The target was a DUF1330 domain-containing protein from Acinetobacter. Its site comprised a helical stretch and the neighbouring strands and loops.

Target sequence: MSAYIILIRKELKNKDEMKTYTTLARQASQGFNAEPIVFYGQSIALENIESDGVAIIKFSSMQEAQDWYRSDAYQQAKKHRDLAGEYIVILTEGLS

The binder was a nanobody (VHH) that started as: EVQLVESGGGLVQAGGSLRLSCAASGFTTVPEYMDWYRQAPGKQRVVVASIADHGVTAYSNSVKGRFTISRDNAKNTVYLQMNSLKPEDTAVYYCAAANDDDYFFGPDFYWGQGTQVTVSS

In silico complex, binder last:
């Protein structure tokens, strides 16, 4: 079953930290089947949330997505994402 | 028209060094992110070194300590200094550039044509 990491960016606060996160996260994704299927295109907050962008990354399984998220490399990158902005992040199983 | 042109590849003995260059043209401003990827025969293309326009660098574990990425914004050029080369470093090396929040292969992600590096044992 495919799995999806949904990142809702509520507010970008620090562009330099975002650049650092992006640089490190690209390296941290090596060795995983991490496929961006939505990546900060036009998005509209229809109800009960403010957001300046959404990313959705497809993985081959819930386990692969968890291994990526918990990897040392991704957690180092995430320290910069935490400084770069406010996010809601959900991992969910897909239909296939 | 955006173009990325790699140079500096070649044949080198194990333990040797090479310096790759990537000249970027057609961008209105310097690219925010520049990377070196490599693709060994029969393998997927993987990122080995990355640099952002504010100077932060990142490296894969397989090259950390041996490779150094740098950029010259005045020349719109990125470099990869490769030291202590090993046979497993044999691959086609690709320069890549991206703007904005292109985390992966988004619409503003550009590739060069590649340069071959061959490390003999």
């Amino acid at each position: 079953m495919s799995a999806y990491i949904i990142l809702i960016r509520k507010e970008l606060k620090n562009k330099d930290e975002m650049k650092t996160y992006t640089t490190l996260a690209r390296q941290a994704s090596q060795g995983f089947n991490a496929e961006p299927i939505v990546f900060y295109g036009q998005s509209i907050a229809l109800e009960n949330i403010e957001s300046d962008g959404v990313a959705i990354i497809k993985f081959s399984s819930m386990q692969e997505a968890q291994d990526w998220y918990r990897s040392d490399a991704y957690q180092q990158a995430k320290k910069h994402r935490d400084l770069a902005g406010e996010y809601i992040v959900i991992l969910t199983e897909g239909l296939s | 028209e955006v173009q990325l042109v790699e140079s500096g590849g070649g044949l080198v003995q194990a333990g040797g060094s090479l310096r790759l260059s990537c000249a970027a043209s057609g961008f209105t401003t310097v690219p925010e992110y520049m990377d070196w990827y490599r693709q060994a025969p029969g393998k997927q293309r993987v990122v080995v070194a990355s640099i952002a326009d504010h100077g932060v660098t990142a490296y894969s574990n397989s090259v950390k300590g041996r490779f150094t990425i740098s950029r010259d914004n005045a020349k719109n050029t990125v470099y990869l200094q490769m030291n202590s080369l090993k046979p497993e470093d044999t691959a086609v090396y690709y320069c890549a550039a991206a703007n904005d929040d292109d985390y992966f292969f988004g619409p503003d992600f550009y590739w060069g044509q590649g340069t071959q590096v061959t490390v003999s044992s």

Every structure and binding effect described here was predicted by computation, not measured. Numbering runs sequentially along each chain, without an antibody scheme. Swaps were always in the binder, and each design was built on and compared with the best design so far.

The first design was H54W+Y59N, both in CDR2. H54 had hydrogen-bonded to target D16 and T20 and rested against K19, while Y59 grazed target Q27. Computed binding went down sharply, and no reliable pose emerged. Tryptophan may have been too bulky for this polar spot, though its effect was not isolated.

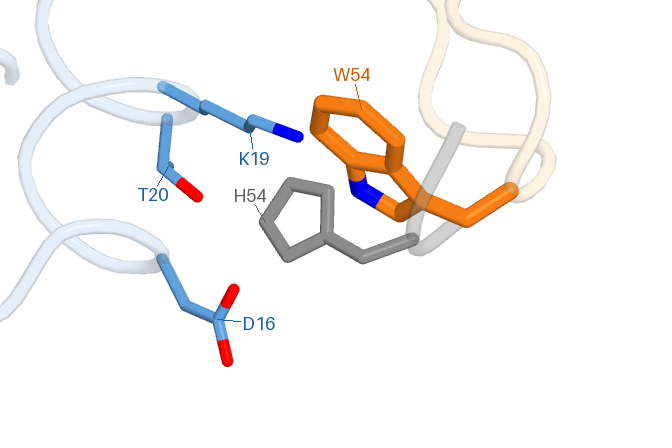
H54W beside target D16, K19 and T20, with the old side chain gray, the new one orange and target residues blue. These views use one predicted model apiece and draw its polar contacts as dashes; the text follows the consensus of the predictions, so the two can differ.

In Y33R+S50V+A52D+D53P, Y33 had lain against target K19 and T22, D53 had formed a salt bridge with K19, and S50 and A52 had brushed target T23. The set was predicted to be very damaging. The binder could not be placed with confidence, plausibly because it lost an acid and gained a positive charge beside the target lysine.

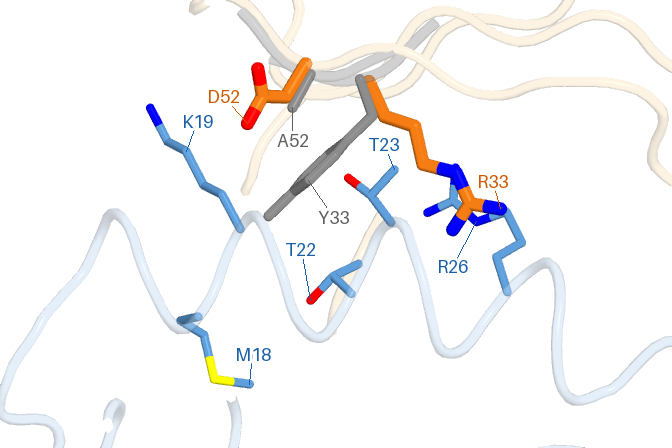
Y33R and A52D, laid onto the earlier pose, near target K19, T22, T23 and R26.

S50N+D53F+Y103L+F104M changed two of the same CDR2 residues and two CDR3 aromatics. Y103 had contacted target A25, R26 and F39, and F104 had covered target A34 and P36. Computed binding fell steeply, with no dependable pose. Removing a salt bridge and two packing rings together may have been too much.

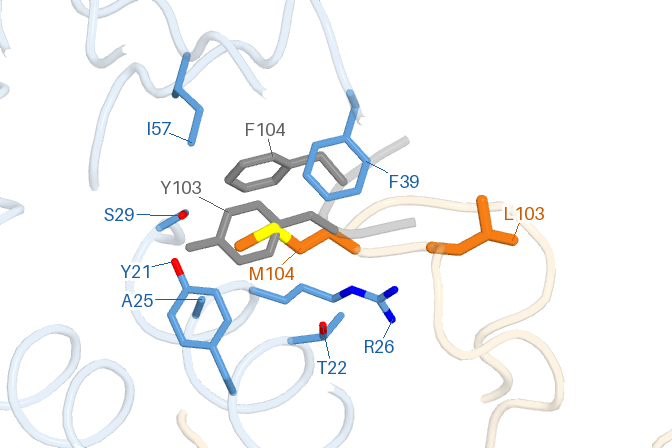
F104M and Y103L among target A25, R26, S29 and F39.

H54K+T57M+Y59E+Y103H replaced the histidine at target D16, the tyrosine at target F39, and two residues that skimmed the helix. A large drop in computed binding followed. The pose was uncertain, so contacts could not explain it.

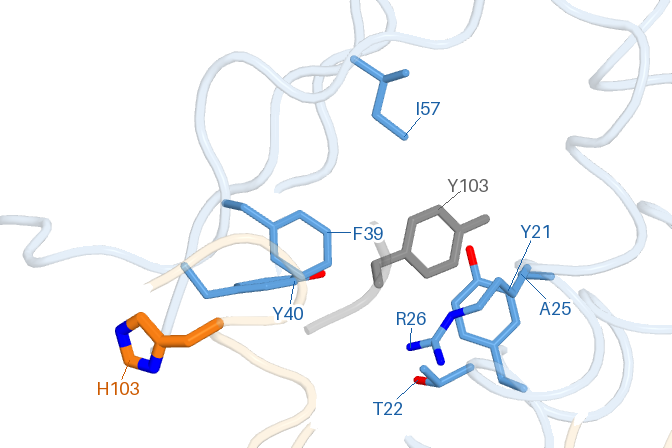
Y103H, laid onto the earlier pose, near target A25, R26 and F39.

E32D+H54R+Y103F+F104P shortened a CDR1 acid paired with target K19 and altered the residues meeting target D16, F39 and P36. Computed binding went down. Binder D32 and R54 formed salt bridges with target K19 and D16, respectively, but the pose shifted. F103 had no steady contact, P104 had little, and binder D101 lost target R9. Disturbed CDR3 packing probably outweighed the new charge pair.

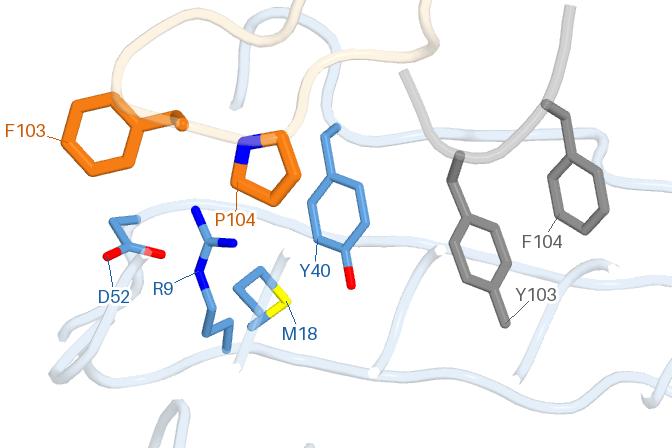
Y103F and F104P near target R9, M18 and Y40, with the old binder laid onto the new pose.

In S50D+Y59R+D102Y+F104M, only F104 had packed firmly, against target A34 and P36. S50 and Y59 had grazed the helix, and D102 had brushed target R26 and F39. The combination was predicted to be damaging. With no trustworthy pose, the cause remained unclear.

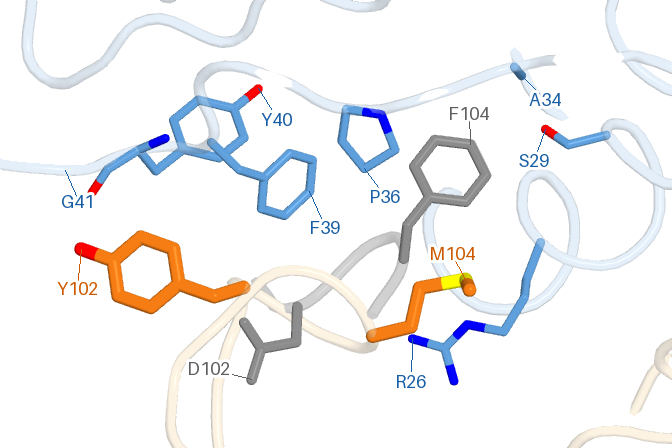
F104M and D102Y, laid onto the earlier pose, near target R26, A34, P36 and F39.

E32M+Y59F replaced one acid paired with target K19 and the tyrosine skimming target Q27. Both swaps together were predicted to be tolerated, but were not carried forward. M32 still lay against the lysine, binder D102 reached target Y40, and binder D101 lost its bridge to target R9. Neither lost salt bridge therefore seemed indispensable.

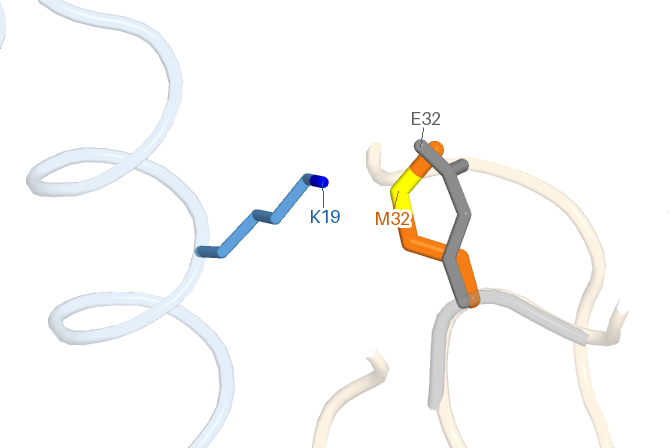
E32M beside target K19.

T57I+Y103R changed a light contact with target T23 and L24, plus the tyrosine against target A25, R26 and F39. Computed binding stayed about level, and the swaps were not kept. The pose shifted, neither new residue held a steady contact, and the bridge to target R9 disappeared. New packing of binder F109 against target R26 may have compensated.

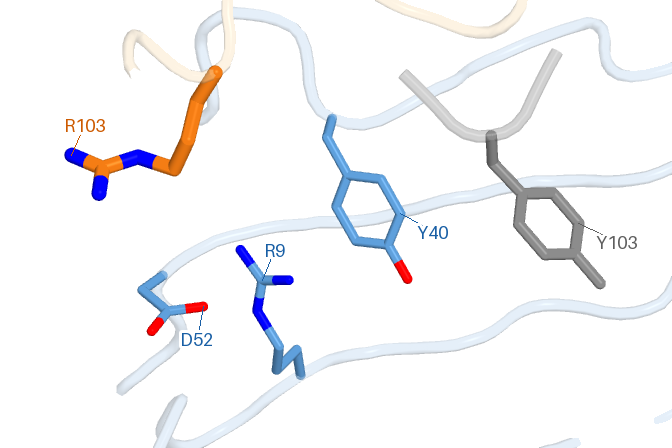
Y103R near target R9, Y40 and D52, with the old binder laid onto the new pose.

S50D+T57V+D101N+F104G altered two light helix contacts, the acid paired with target R9 and the ring covering target P36. Computed binding dropped heavily, and no convincing pose was found. Lost CDR3 packing and an acid close to the helix could both have contributed.

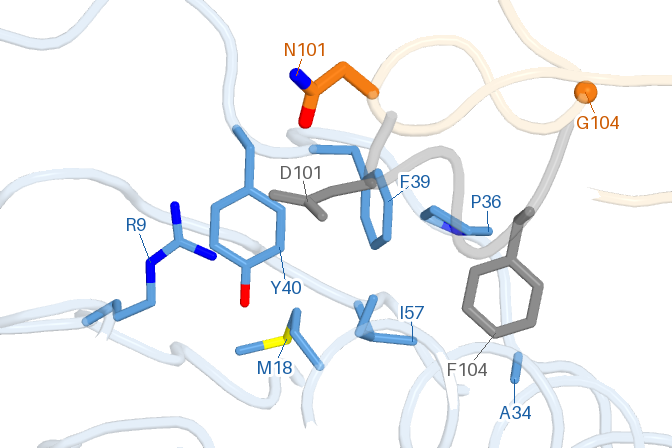
D101N and F104G near target R9, A34, P36 and F39.

In D35W+Y59M+D101W+Y103I, the two aspartates had formed salt bridges with target R26 and R9, Y59 had grazed target Q27, and Y103 had met target F39. This was predicted to be severely damaging. The binder had no reliable placement, perhaps because large rings had replaced the charge partners of two arginines.

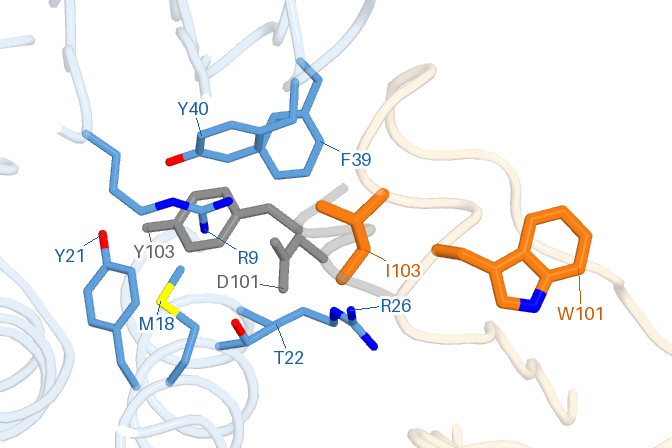
Y103I and D101W, laid onto the earlier pose, near target R9, R26, F39 and Y40.

D100G+D101E+D102L+F104W lay entirely in CDR3. D100 had lacked a steady contact, D101 had paired with target R9, D102 had brushed target R26 and F39, and F104 had covered target A34 and P36. Computed binding went up, making this the best design so far. E101 kept the salt bridge, L102 skimmed target F39 to G41, W104 lay against target R26, and binder F105 gained packing with target F39. Shedding two unpaired acids near an aromatic patch may have helped, as may setting an indole against arginine, but no swap was tested alone.

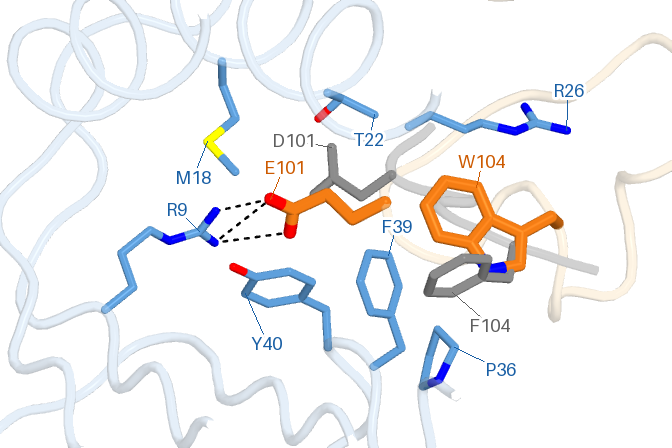
F104W and D101E near target R9, R26, P36 and F39, with the old binder laid onto the new pose.

On that background, Y33F+A58E changed the ring against target K19 and T22 and the alanine against target T23, L24 and Q27. Computed binding went far down. F33 kept its contacts, whereas E58 lost target T23, and added CDR3 contacts did not compensate. A long, charged side chain probably fitted poorly against the helix, although the missing tyrosine hydroxyl could also have mattered.

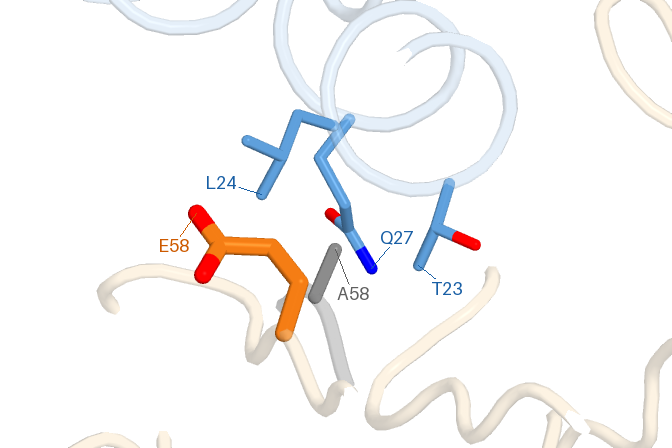
A58E beside target T23, L24 and Q27.

H54N+V56T replaced the histidine hydrogen-bonded to target D16 and T20 and the valine resting on target T20 and T23. The pair was predicted to be advantageous and joined the CDR3 swaps in the best design so far. N54 preserved the hydrogen bonds and added another to target D16. T56 kept the packing, reached target L24 and hydrogen-bonded to T20. Threonine is shaped like valine but carries a hydroxyl, and compact polar groups seemed to suit this end of the helix.

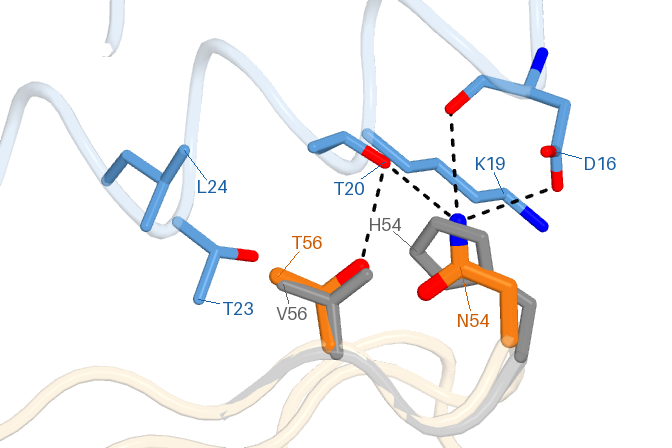
H54N and V56T beside target D16, K19, T20, T23 and L24.

In S50Y+A52E+T56I+L102F, S50 and T56 had hydrogen-bonded to target Q27 and T20, respectively, while A52 grazed target T23 and L102 skimmed target F39 to G41. Computed binding fell sharply, leaving no credible pose. Larger residues at binder positions 50 and 52 may have crowded the helix, and isoleucine lacked threonine's hydroxyl.

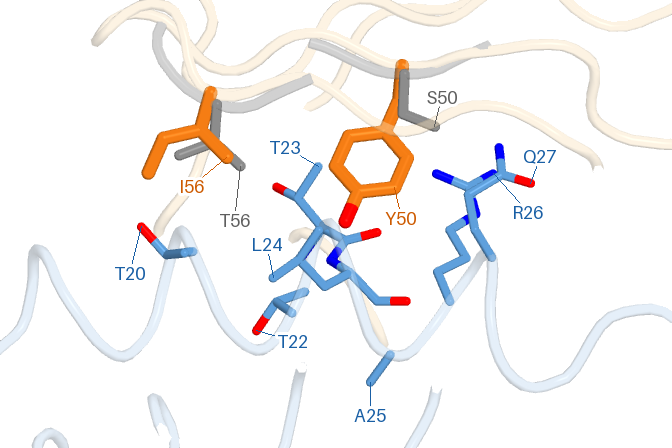
S50Y and T56I, laid onto the earlier pose, near target T20, T23, L24 and Q27.

E32D+D108A shortened an acid paired with target K19 and removed one with no steady contact. The design was predicted to be tolerated and was not adopted. D32 retained the salt bridge while CDR3 contacts rearranged, suggesting that either acid could serve.

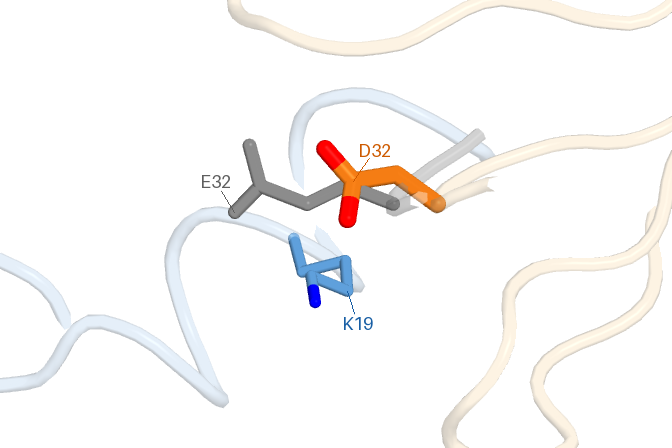
E32D beside target K19.

D108A+F109L changed two CDR3 residues that had no lasting contact with the target. Computed binding was essentially unchanged, so the best design so far stood. Neither new residue engaged the target, which probably explained the result despite some reshuffled contacts elsewhere in the loop.

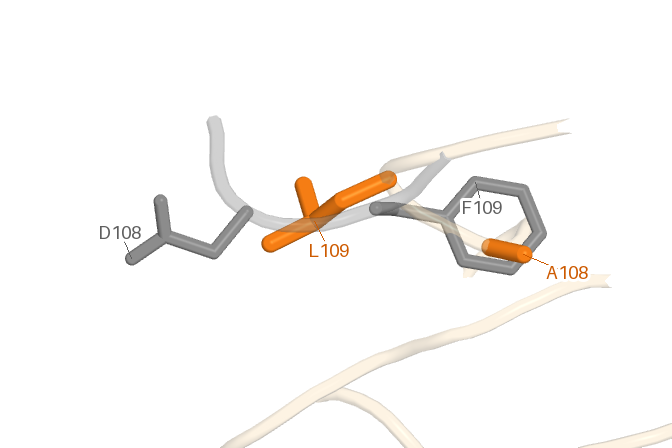
D108A and F109L, with the old binder laid onto the new pose and no target residue close enough to draw.

In T56N+Y103F, T56 had packed along target T20, T23 and L24, while Y103 had rested on target T22 and hydrogen-bonded to R26. The pair was predicted to be strongly damaging. N56 kept a hydrogen bond to target T20 but lost the packing, and F103 packed more widely without its hydrogen bond. Binder E32, Y37 and S50 also lost polar links to target K19, R26 and Q27, suggesting a poorer fit along the helix.

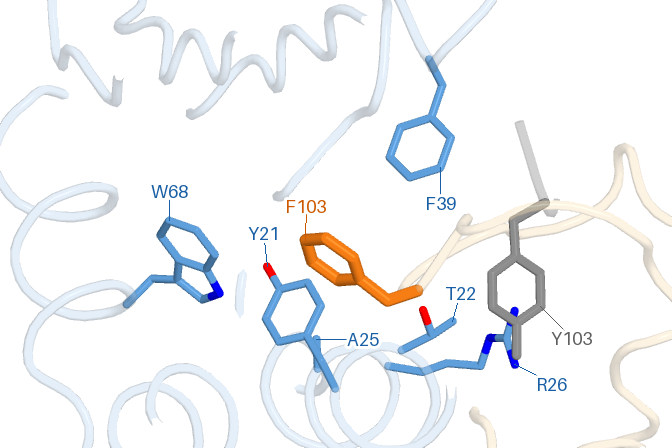
Y103F near target T22, A25, R26 and F39, with the old binder laid onto the new pose.

T57S+A58S+L102Y+Y103L altered light contacts at T57 and L102, the alanine against target T23, L24 and Q27, and the tyrosine at target T22 and R26. Computed binding went down. S58 gained a hydrogen bond to the backbone of target T23, and Y102 engaged target R26 and F39. However, binder L103 lost contact with target R26, Y37 lost its hydrogen bond there, and E32 left target K19. Those losses may have outweighed the gains.

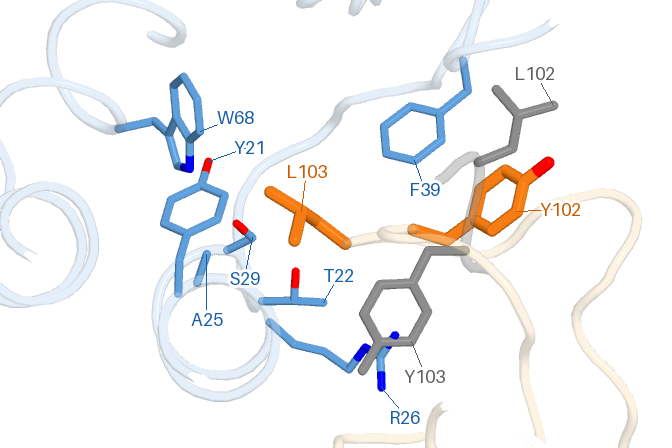
Y103L and L102Y near target T22, A25, R26 and F39, with the old binder laid onto the new pose.

The best design overall was H54N+V56T+D100G+D101E+D102L+F104W. Its computed binding was far above that of the start, and its predicted interface was moderately confident.

Final sequence: EVQLVESGGGLVQAGGSLRLSCAASGFTTVPEYMDWYRQAPGKQRVVVASIADNGTTAYSNSVKGRFTISRDNAKNTVYLQMNSLKPEDTAVYYCAAANGELYWFGPDFYWGQGTQVTVSS

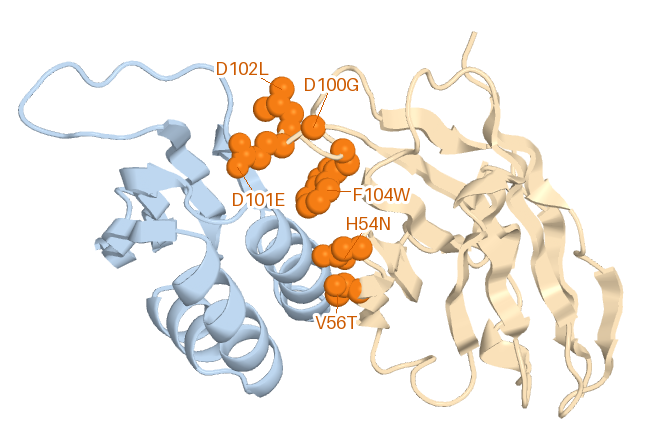
The whole final complex, with the target pale blue, the binder pale orange and side chains that differ from the start as orange spheres.

Overall, the predictions favored compact binder residues along the target helix: N54 and T56 for hydrogen bonds around target D16 and T20, and small S50 and A58 near target T23 and Q27. They favored acids facing the target's positive charges, with binder D35 at R26, D53 and E32 at K19, and E101 at R9, although the bridges from positions 32 and 101 appeared dispensable in one design. Aromatics completed the interface, with binder Y33 against target K19 and T22, binder Y37, Y103 and W104 around target R26, and binder F105, in a less acidic CDR3, over target P36 and F39. Because swaps always came in groups, the cautions were tentative: the predictions disfavored bulky or charged residues at binder positions 50, 52, 54 and 58, losing the packing at 56, and removing the acids at 35 and 53.